Designing a nanobody against a RelE/StbE family toxin

The target is a bacterial type II toxin-antitoxin system mRNA interferase toxin of the RelE/StbE family.

Target sequence: MQARWLRKALRNLEQAHDYIAKDDPEAAIRTALKIQVAVEQLVQFPLMGRVGRVKGTRELVIANTPYFVVYRLKDNTVEILRVLHTSRRYPD

Starting nanobody, numbered sequentially along its chain: QVQLVESGGGLVQPRGSLRLSCAASGFISSIFLISWYRQAPGKEREMVSTIIISSGGTNYSDSVKGRFTISRDNAKNTVYLHMNSLKPEDTAVYYCNAVGEDDSPWGQGTQVTVSS

In silico complex, binder last:
Amino acid sequence: MQARWLRKALRNLEQAHDYIAKDDPEAAIRTALKIQVAVEQLVQFPLMGRVGRVKGTRELVIANTPYFVVYRLKDNTVEILRVLHTSRRYPD
Amino acid sequence: QVQLVESGGGLVQPRGSLRLSCAASGFISSIFLISWYRQAPGKEREMVSTIIISSGGTNYSDSVKGRFTISRDNAKNTVYLHMNSLKPEDTAVYYCNAVGEDDSPWGQGTQVTVSS
Repeated sequence: MQARWLRKALRNLEQAHDYIAKDDPEAAIRTALKIQVAVEQLVQFPLMGRVGRVKGTRELVIANTPYFVVYRLKDNTVEILRVLHTSRRYPD
Repeated sequence: QVQLVESGGGLVQPRGSLRLSCAASGFISSIFLISWYRQAPGKEREMVSTIIISSGGTNYSDSVKGRFTISRDNAKNTVYLHMNSLKPEDTAVYYCNAVGEDDSPWGQGTQVTVSS
């Protein structure tokens, strides 16, 4: 099993990092790393997230952050679709 | 595609130093961050250090903080791990990994052995 960051998800991660970095550059890096580490855990345990709100997706809340990851399992790959703040409307 | 190649591993005495290289090639403009991980026999792979490519911001695990330094050379598309004050506990295969668009490659790894 391998991970693949789709364009939207990578942009989500970059935007989350950059938003935090305006005030706290060290916290920004730590948050990005918590998300990346959680994605590596999904590679080992692809079903650890819950069934997602959008058909065919799953969701994983990232511990100690206000973010969750939307992903799907395809062709022995964990495809990362979105990285969203828990306060954001989704799937709107 | 992005490809990563590690080099610079070897056998070193305690308190010695090494510099590992992670050379990136291919579609490198899509890379957001590069991390060094290590894996000792019978242990889980653990994060060692990370650099955010655009800002140069860095992070270190507690076990290496103060002894290791991550840096990059944009002209060579290479990330370095400068390892100082090496201990037998640092013995592992060291891997670099990139987080980027459509590709999150791992290198093949480079062995670091610190003699006891």

All structures and binding effects described here are computed predictions, not measurements.

1. What does G57I do in the binder's CDR2? Result: The predicted effect is strongly positive, and this variant becomes the best design so far. Gly57 only grazes target Ile29, whereas isoleucine packs against both Pro25 and Ile29, probably covering an exposed hydrophobic patch. Elsewhere, binder Phe32 reaches target Ala32, binder Ser55 hydrogen-bonds to target His17, and binder Asp102 forms a salt bridge with target Arg4.

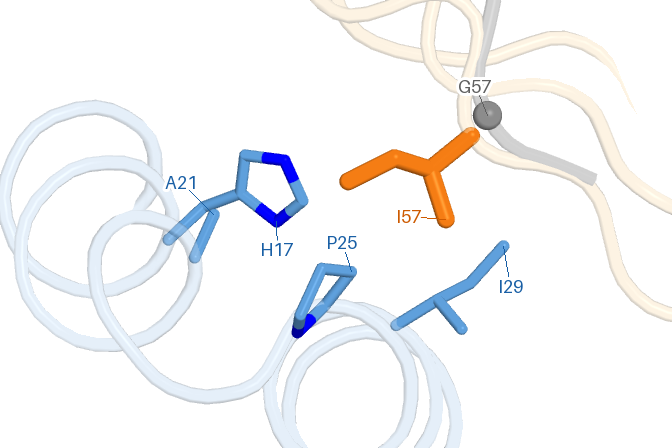
G57I beside target His17, Ala21, Pro25 and Ile29, with the old side chain in gray, the new one in orange and target residues in blue. Only one of the repeated predictions is pictured each time, with dashes for its possible hydrogen bonds; the text goes by what most predictions agree on, which may be fewer bonds.

2. What happens when E101D shortens an acidic side chain in CDR3? Result: The predicted effect is large and negative, so Glu101 stays. Both residues pack against target Arg7 and form a salt bridge with it, which leaves the drop unexplained. One possibility is that the shorter side chain reaches Arg7 less comfortably.

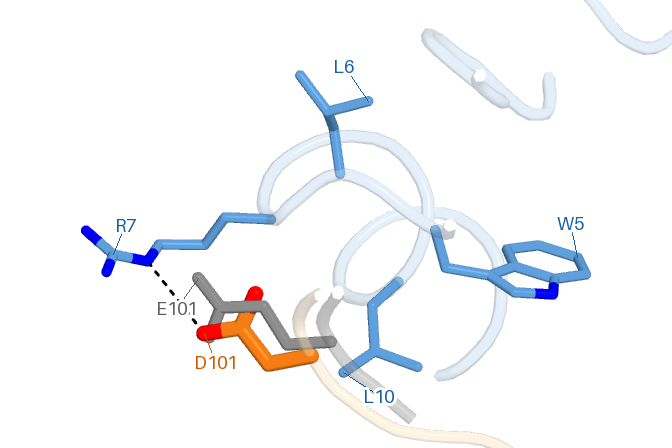
E101D with target Trp5, Leu6, Arg7 and Leu10.

3. How does the CDR2 mutation T50I fare? Result: It has a strongly negative predicted effect and is discarded. Isoleucine lies against target Ile29 and Leu33 just as threonine does, but binder Phe32 loses target Ala32 and binder Asn59 loses target Leu33. Although it matches this hydrophobic surface chemically, the extra bulk may displace its neighbours.

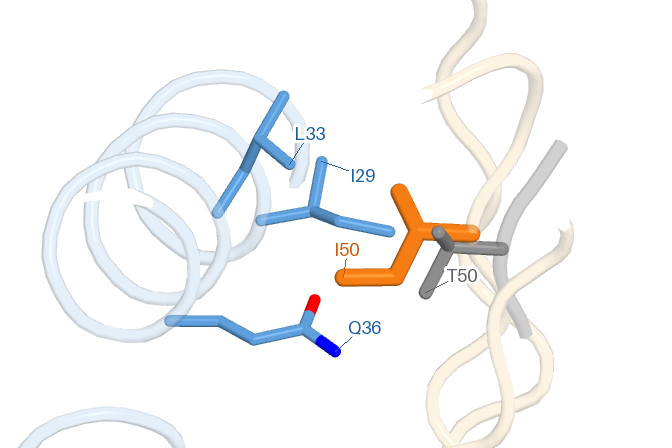
T50I with target Ile29, Leu33 and Gln36.

4. What follows from S104N in CDR3? Result: The predicted effect is positive, and Asn104 joins Ile57 in the best design so far. Serine brushes target Ala3 and Trp5, while asparagine brushes only Trp5. The amide offers more ways to hydrogen-bond, but no new contact accounts for the gain.

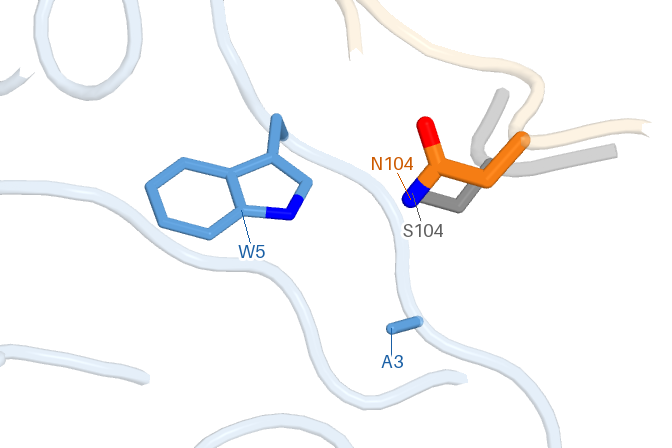
S104N with target Ala3 and Trp5.

5. What comes of N59E+E101T+N104E, spanning CDR2 and CDR3? Result: Together they have a large negative predicted effect, and none is kept. Glu59 preserves the packing on target Ile29 and Leu33. Thr101 gives up the packing and salt bridge with target Arg7, and Glu104 settles against target Trp5 but brings its negative charge near target Glu40. Binder Phe32 and Thr50 also lose contacts, despite gains around target Gln36 and Glu40. Charge repulsion and the loss of Arg7 are plausible causes, though neither is isolated.

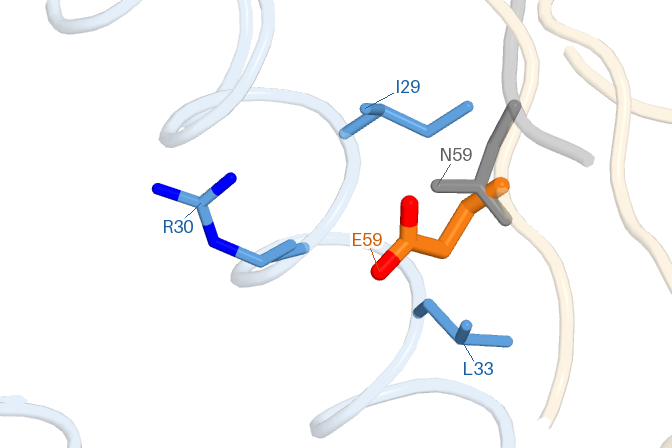
N59E with target Ile29, Arg30 and Leu33.

6. How does L33G+N59D+D102Y, with a mutation in each CDR, compare? Result: The predicted effect is negative, and the variant is set aside. Binder Leu33 lightly touches target Leu33 and Gln36, but glycine makes no lasting contact. Asp59 packs as asparagine does. Tyr102 loses both the salt bridge to target Arg4 and the backbone hydrogen bond to target Trp5. New hydrogen bonds from binder Ser35 and Tyr37 to target Gln36 and Glu40, respectively, apparently do not compensate.

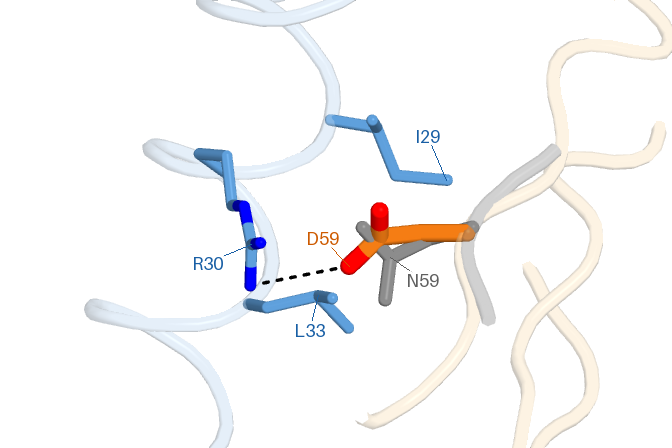
N59D with target Ile29, Arg30 and Leu33.

7. What does I57V, which trims a single carbon in CDR2, change? Result: Its predicted effect is strongly negative, so Ile57 is retained. Isoleucine here packs against target His17, Pro25 and Ile29, while valine only skims the latter two. Binder Ser55 loses its hydrogen bond to target His17, and binder Phe32 leaves target Ala32. In this setting, valine seems too short to cover the patch.

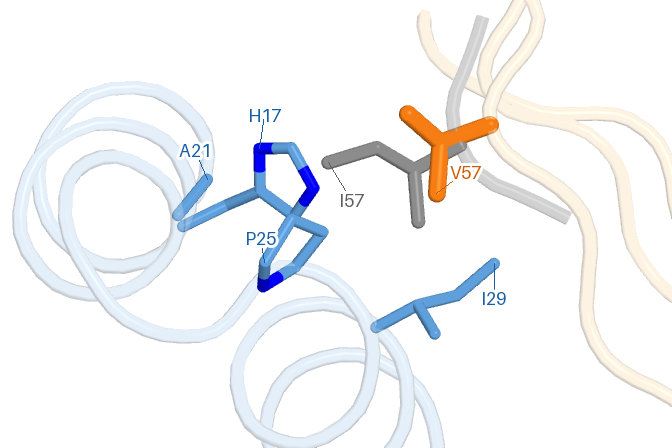
I57V with target His17, Ala21, Pro25 and Ile29.

8. What is the effect of N97Y at the base of CDR3? Result: The predicted effect is essentially neutral, and Asn97 stays. Tyrosine packs against target Gln36, which asparagine scarcely touches in this design. There appears to be room for a ring, but the added contact brings no evident benefit.

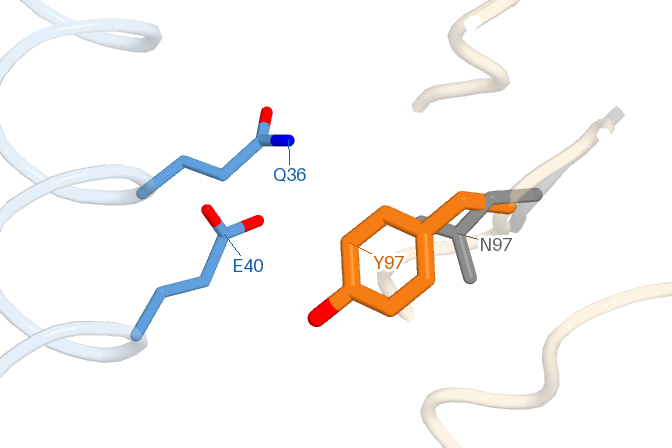
N97Y with target Gln36 and Glu40.

9. What does L33F+I57V+G100A do across the three CDRs? Result: The combination has a positive predicted effect, and all three mutations enter the best design so far. Binder Phe33 packs against target Ala32, Leu33 and Gln36, where leucine makes only glancing contact. Val57 again has little hold on target Pro25 and Ile29, and CDR2 loses its contacts with target His17. Ala100, like glycine, just brushes target Trp5 and Leu10. Elsewhere in CDR3, Asn97 hydrogen-bonds to target Gln36, Asp103 gains a backbone hydrogen bond to target Trp5, and Asn104 packs on target Ala3. Since I57V alone is unfavorable, the gain probably comes from the new ring, from alanine stiffening the loop, or from both.

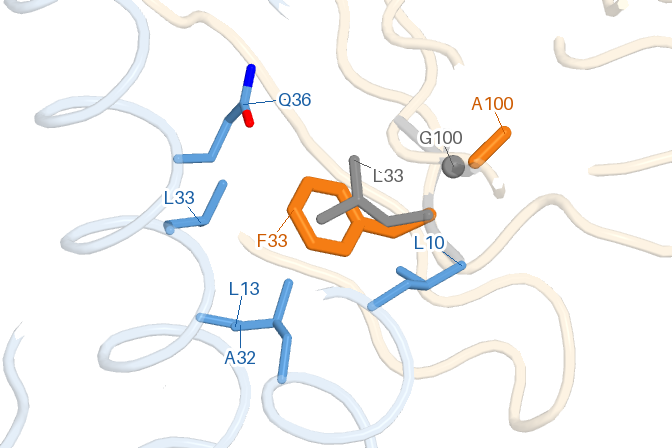
L33F and G100A with target Leu10, Leu13, Ala32, Leu33 and Gln36.

10. How does F32A+E101Y+D102I, in CDR1 and CDR3, turn out? Result: A strongly negative effect is predicted, and the variant is dropped. The mutations replace the Phe32 ring that rests on target Leu10, Leu13, Glu14 and His17, the Glu101 that pairs with target Arg7, and the Asp102 whose backbone bonds to target Trp5. The variant cannot be placed reliably on the target, so its contacts are unknown. Disturbing several anchors at once may be the cause.

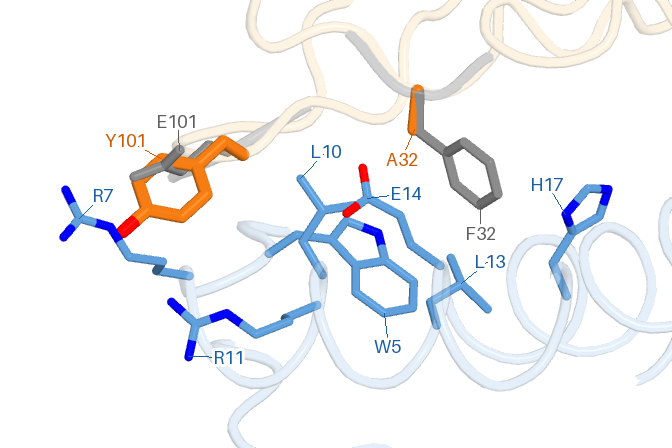
E101Y and F32A, laid onto the earlier design's pose, with target Trp5, Arg7, Leu10, Arg11, Leu13, Glu14 and His17.

11. What happens when N104S restores the original CDR3 serine? Result: The predicted effect is negative and large, so Asn104 remains. Asparagine now packs on target Ala3 and Trp5 and hydrogen-bonds to target Gln36, whereas serine keeps only the hydrogen bond. Binder Asp103 loses its backbone bond to Trp5, although binder Asp102 regains a salt bridge with target Arg4. Asparagine may help seat the loop against the target's strand.

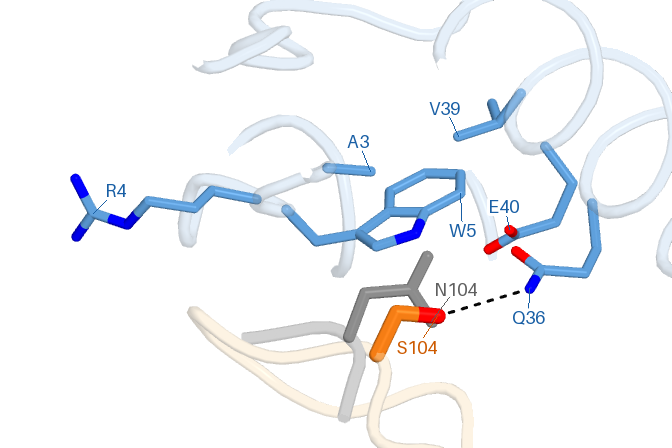
N104S with target Ala3, Arg4, Trp5, Gln36, Val39 and Glu40.

12. What does a proline do in CDR3, through E101P? Result: The predicted effect is negative, and the mutation is not adopted. Proline packs against target Arg7 and Leu10 but cannot form glutamate's salt bridge, which binder Asp102 takes over. The backbone bond from binder Asp103 to target Trp5 disappears, suggesting that the rigid ring reshapes the loop.

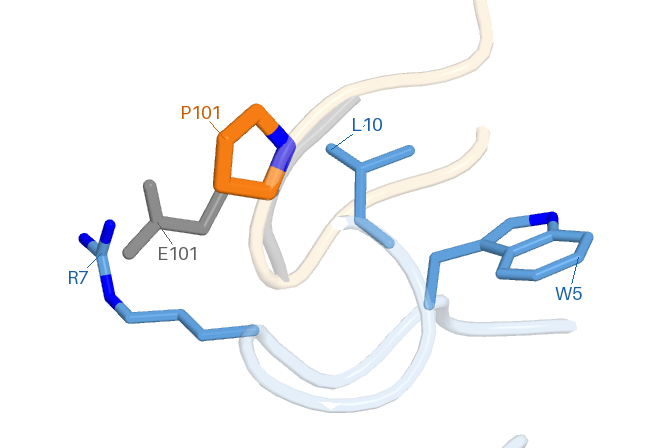
E101P with target Trp5, Arg7 and Leu10.

13. What does adding a hydroxyl in CDR1 with F32Y do? Result: This mutation has a large negative predicted effect, and Phe32 is kept. Tyrosine still lies on target Leu10, Leu13 and Glu14 but no longer on His17, which binder Ile52 picks up. Binder Asn104 gains a hydrogen bond to target Trp5, while binder Asp103 loses its backbone bond there. The hydroxyl may fit poorly against this helix and shift the binder.

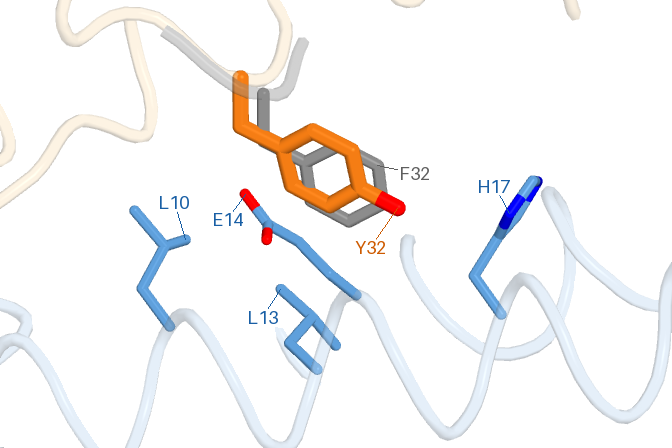
F32Y with target Leu10, Leu13, Glu14 and His17.

14. How does S35D+T58Y+A100G, one mutation per CDR, perform? Result: The predicted effect is strongly negative, and nothing carries forward. Beforehand the contacts are faint: binder Ser35 with target Leu33, binder Thr58 with target Ile29, and binder Ala100 with target Trp5 and Leu10. The variant yields no dependable model of the complex. A charge near a hydrophobic surface, added bulk or a looser loop could each contribute.

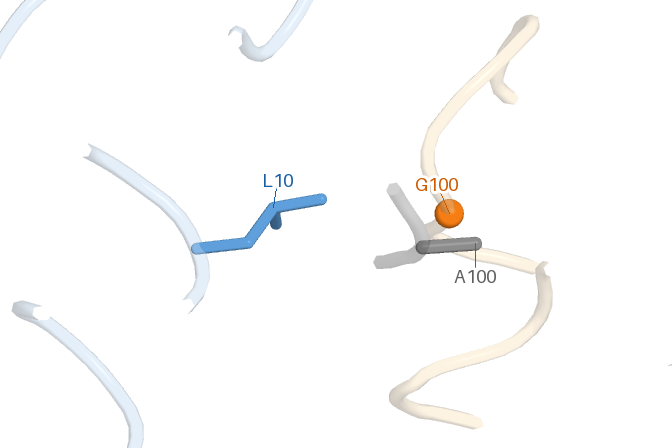
A100G with target Leu10.

15. What follows when V99T swaps a methyl for a hydroxyl in CDR3? Result: The effect is predicted to be strongly negative, so Val99 stays. Valine packs against target Trp5 and Gln36, and threonine keeps only Trp5. The binder also loses the hydrogen bonds from Asp103 to target Trp5 and from Asn104 to target Gln36, while its CDR2 contacts rearrange. As the two side chains have nearly the same shape, polarity is the likely problem.

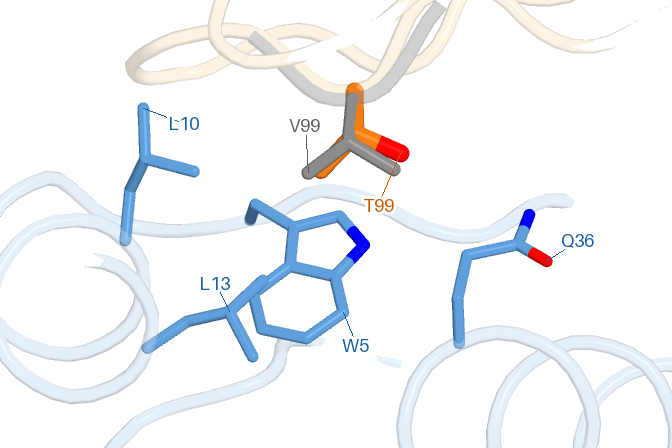
V99T with target Trp5, Leu10, Leu13 and Gln36.

16. What does E101M, which removes a CDR3 charge, do? Result: The predicted effect is about neutral, and Glu101 remains. Methionine keeps the packing against target Arg7 without the salt bridge. Given that aspartate keeps the bridge yet fares much worse, a long, flexible side chain appears to matter more here than charge.

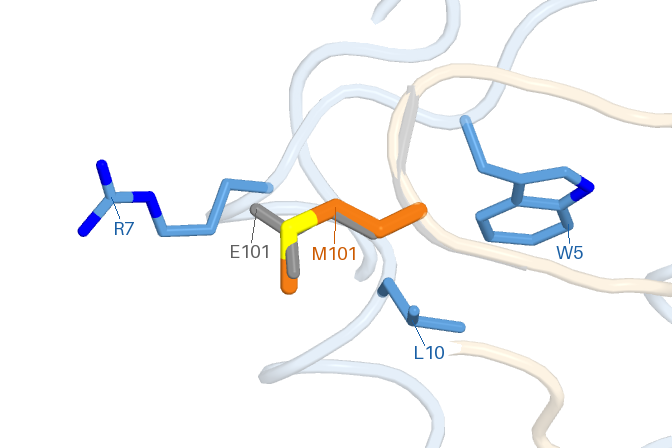
E101M with target Trp5, Arg7 and Leu10.

17. How does N104L, a nonpolar replacement of similar size in CDR3, compare? Result: Its predicted effect is large and negative, and it is discarded. Leucine still packs on target Ala3 but loses asparagine's packing on target Trp5 and hydrogen bond to target Gln36. Binder Asp103 again loses its backbone bond to Trp5. Taken with the serine variant, this suggests the site needs both asparagine's size and its polar amide.

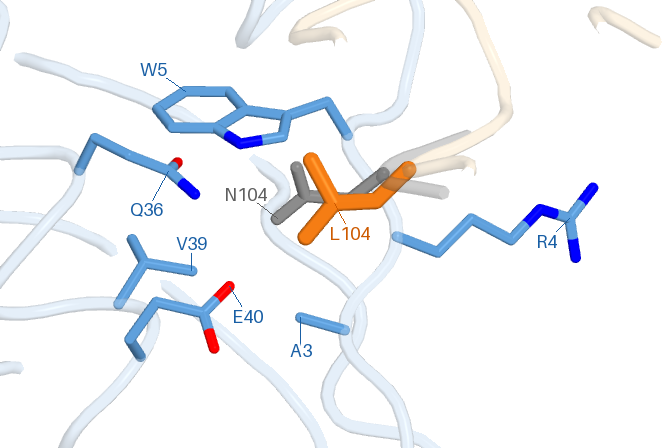
N104L with target Ala3, Arg4, Trp5, Gln36, Val39 and Glu40.

18. What comes of S35Y+D102S+D103P, in CDR1 and CDR3? Result: The set has a strongly negative predicted effect and is not kept. Tyr35, replacing a serine that hardly touches the target, packs on target Gln36 and hydrogen-bonds to Gln36 and Glu40. However, Ser102 makes no stable contact and Pro103 rests on target Gln2 and Arg4, so the backbone bonds to target Trp5 vanish. Binder Phe32, Asn97 and Asn104 lose contacts too. Proline has no backbone NH to donate and may disrupt the pairing, though its role is not isolated.

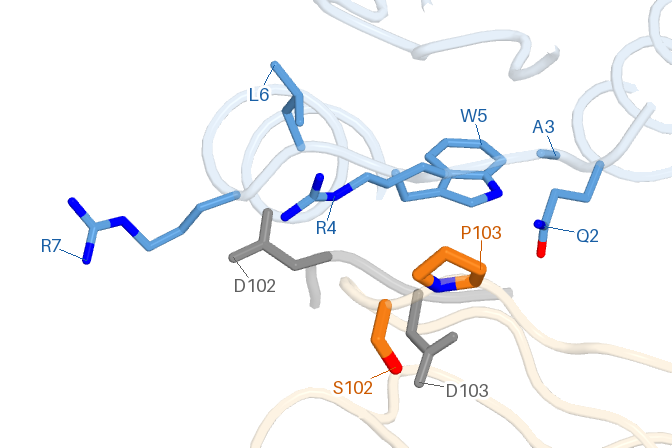
D103P and D102S with target Gln2, Ala3, Arg4, Trp5, Leu6 and Arg7.

The best design overall is variant 9, which differs from the start by L33F+G57V+G100A+S104N. Its interface is modelled with confidence, and its predicted binding is much better than the starting nanobody's.

Final sequence: QVQLVESGGGLVQPRGSLRLSCAASGFISSIFFISWYRQAPGKEREMVSTIIISSGVTNYSDSVKGRFTISRDNAKNTVYLHMNSLKPEDTAVYYCNAVAEDDNPWGQGTQVTVSS

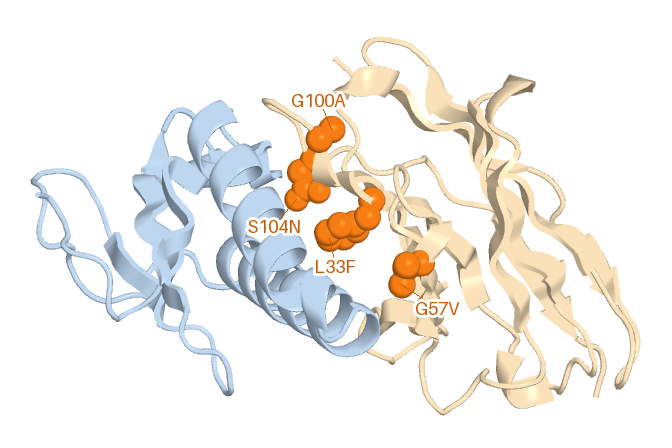
The whole final complex, with the target in pale blue, the binder in pale orange and the side chains that differ from the start as orange spheres.

What does this target want from a binder? Along its helices, the predictions favor well-fitted hydrophobic packing. Binder Phe32 covers target Leu10, Leu13, Glu14 and His17, and binder Phe33 covers target Ala32, Leu33 and Gln36, although the benefit of Phe33 is seen only in combination. Binder Met47, Thr50, Ile52 and Asn59 surround target Ile29 and Leu33. At binder position 57, isoleucine beats glycine and valine in single-mutation comparisons, but it is untested alongside Phe33 and Ala100.

At the target's N-terminal strand, the predictions favor a CDR3 that keeps the backbone hydrogen bonds from Asp102 and Asp103 to target Trp5. Supporting them are nonpolar Val99, the amide of Asn104, and a long side chain at 101, glutamate or methionine, against target Arg7. Binder Asn97 hydrogen-bonds to target Gln36, while framework Arg45 and Trp106 meet target Glu40.

The predictions disfavor a hydroxyl added at binder position 32 or 99, isoleucine at 50, aspartate or proline at 101, and serine or leucine at 104. Less certainly, they argue against a negative charge near target Glu40. Many of the weaker variants share the loss of a backbone bond to target Trp5, so the predictions favor preserving that pairing over adding contacts elsewhere.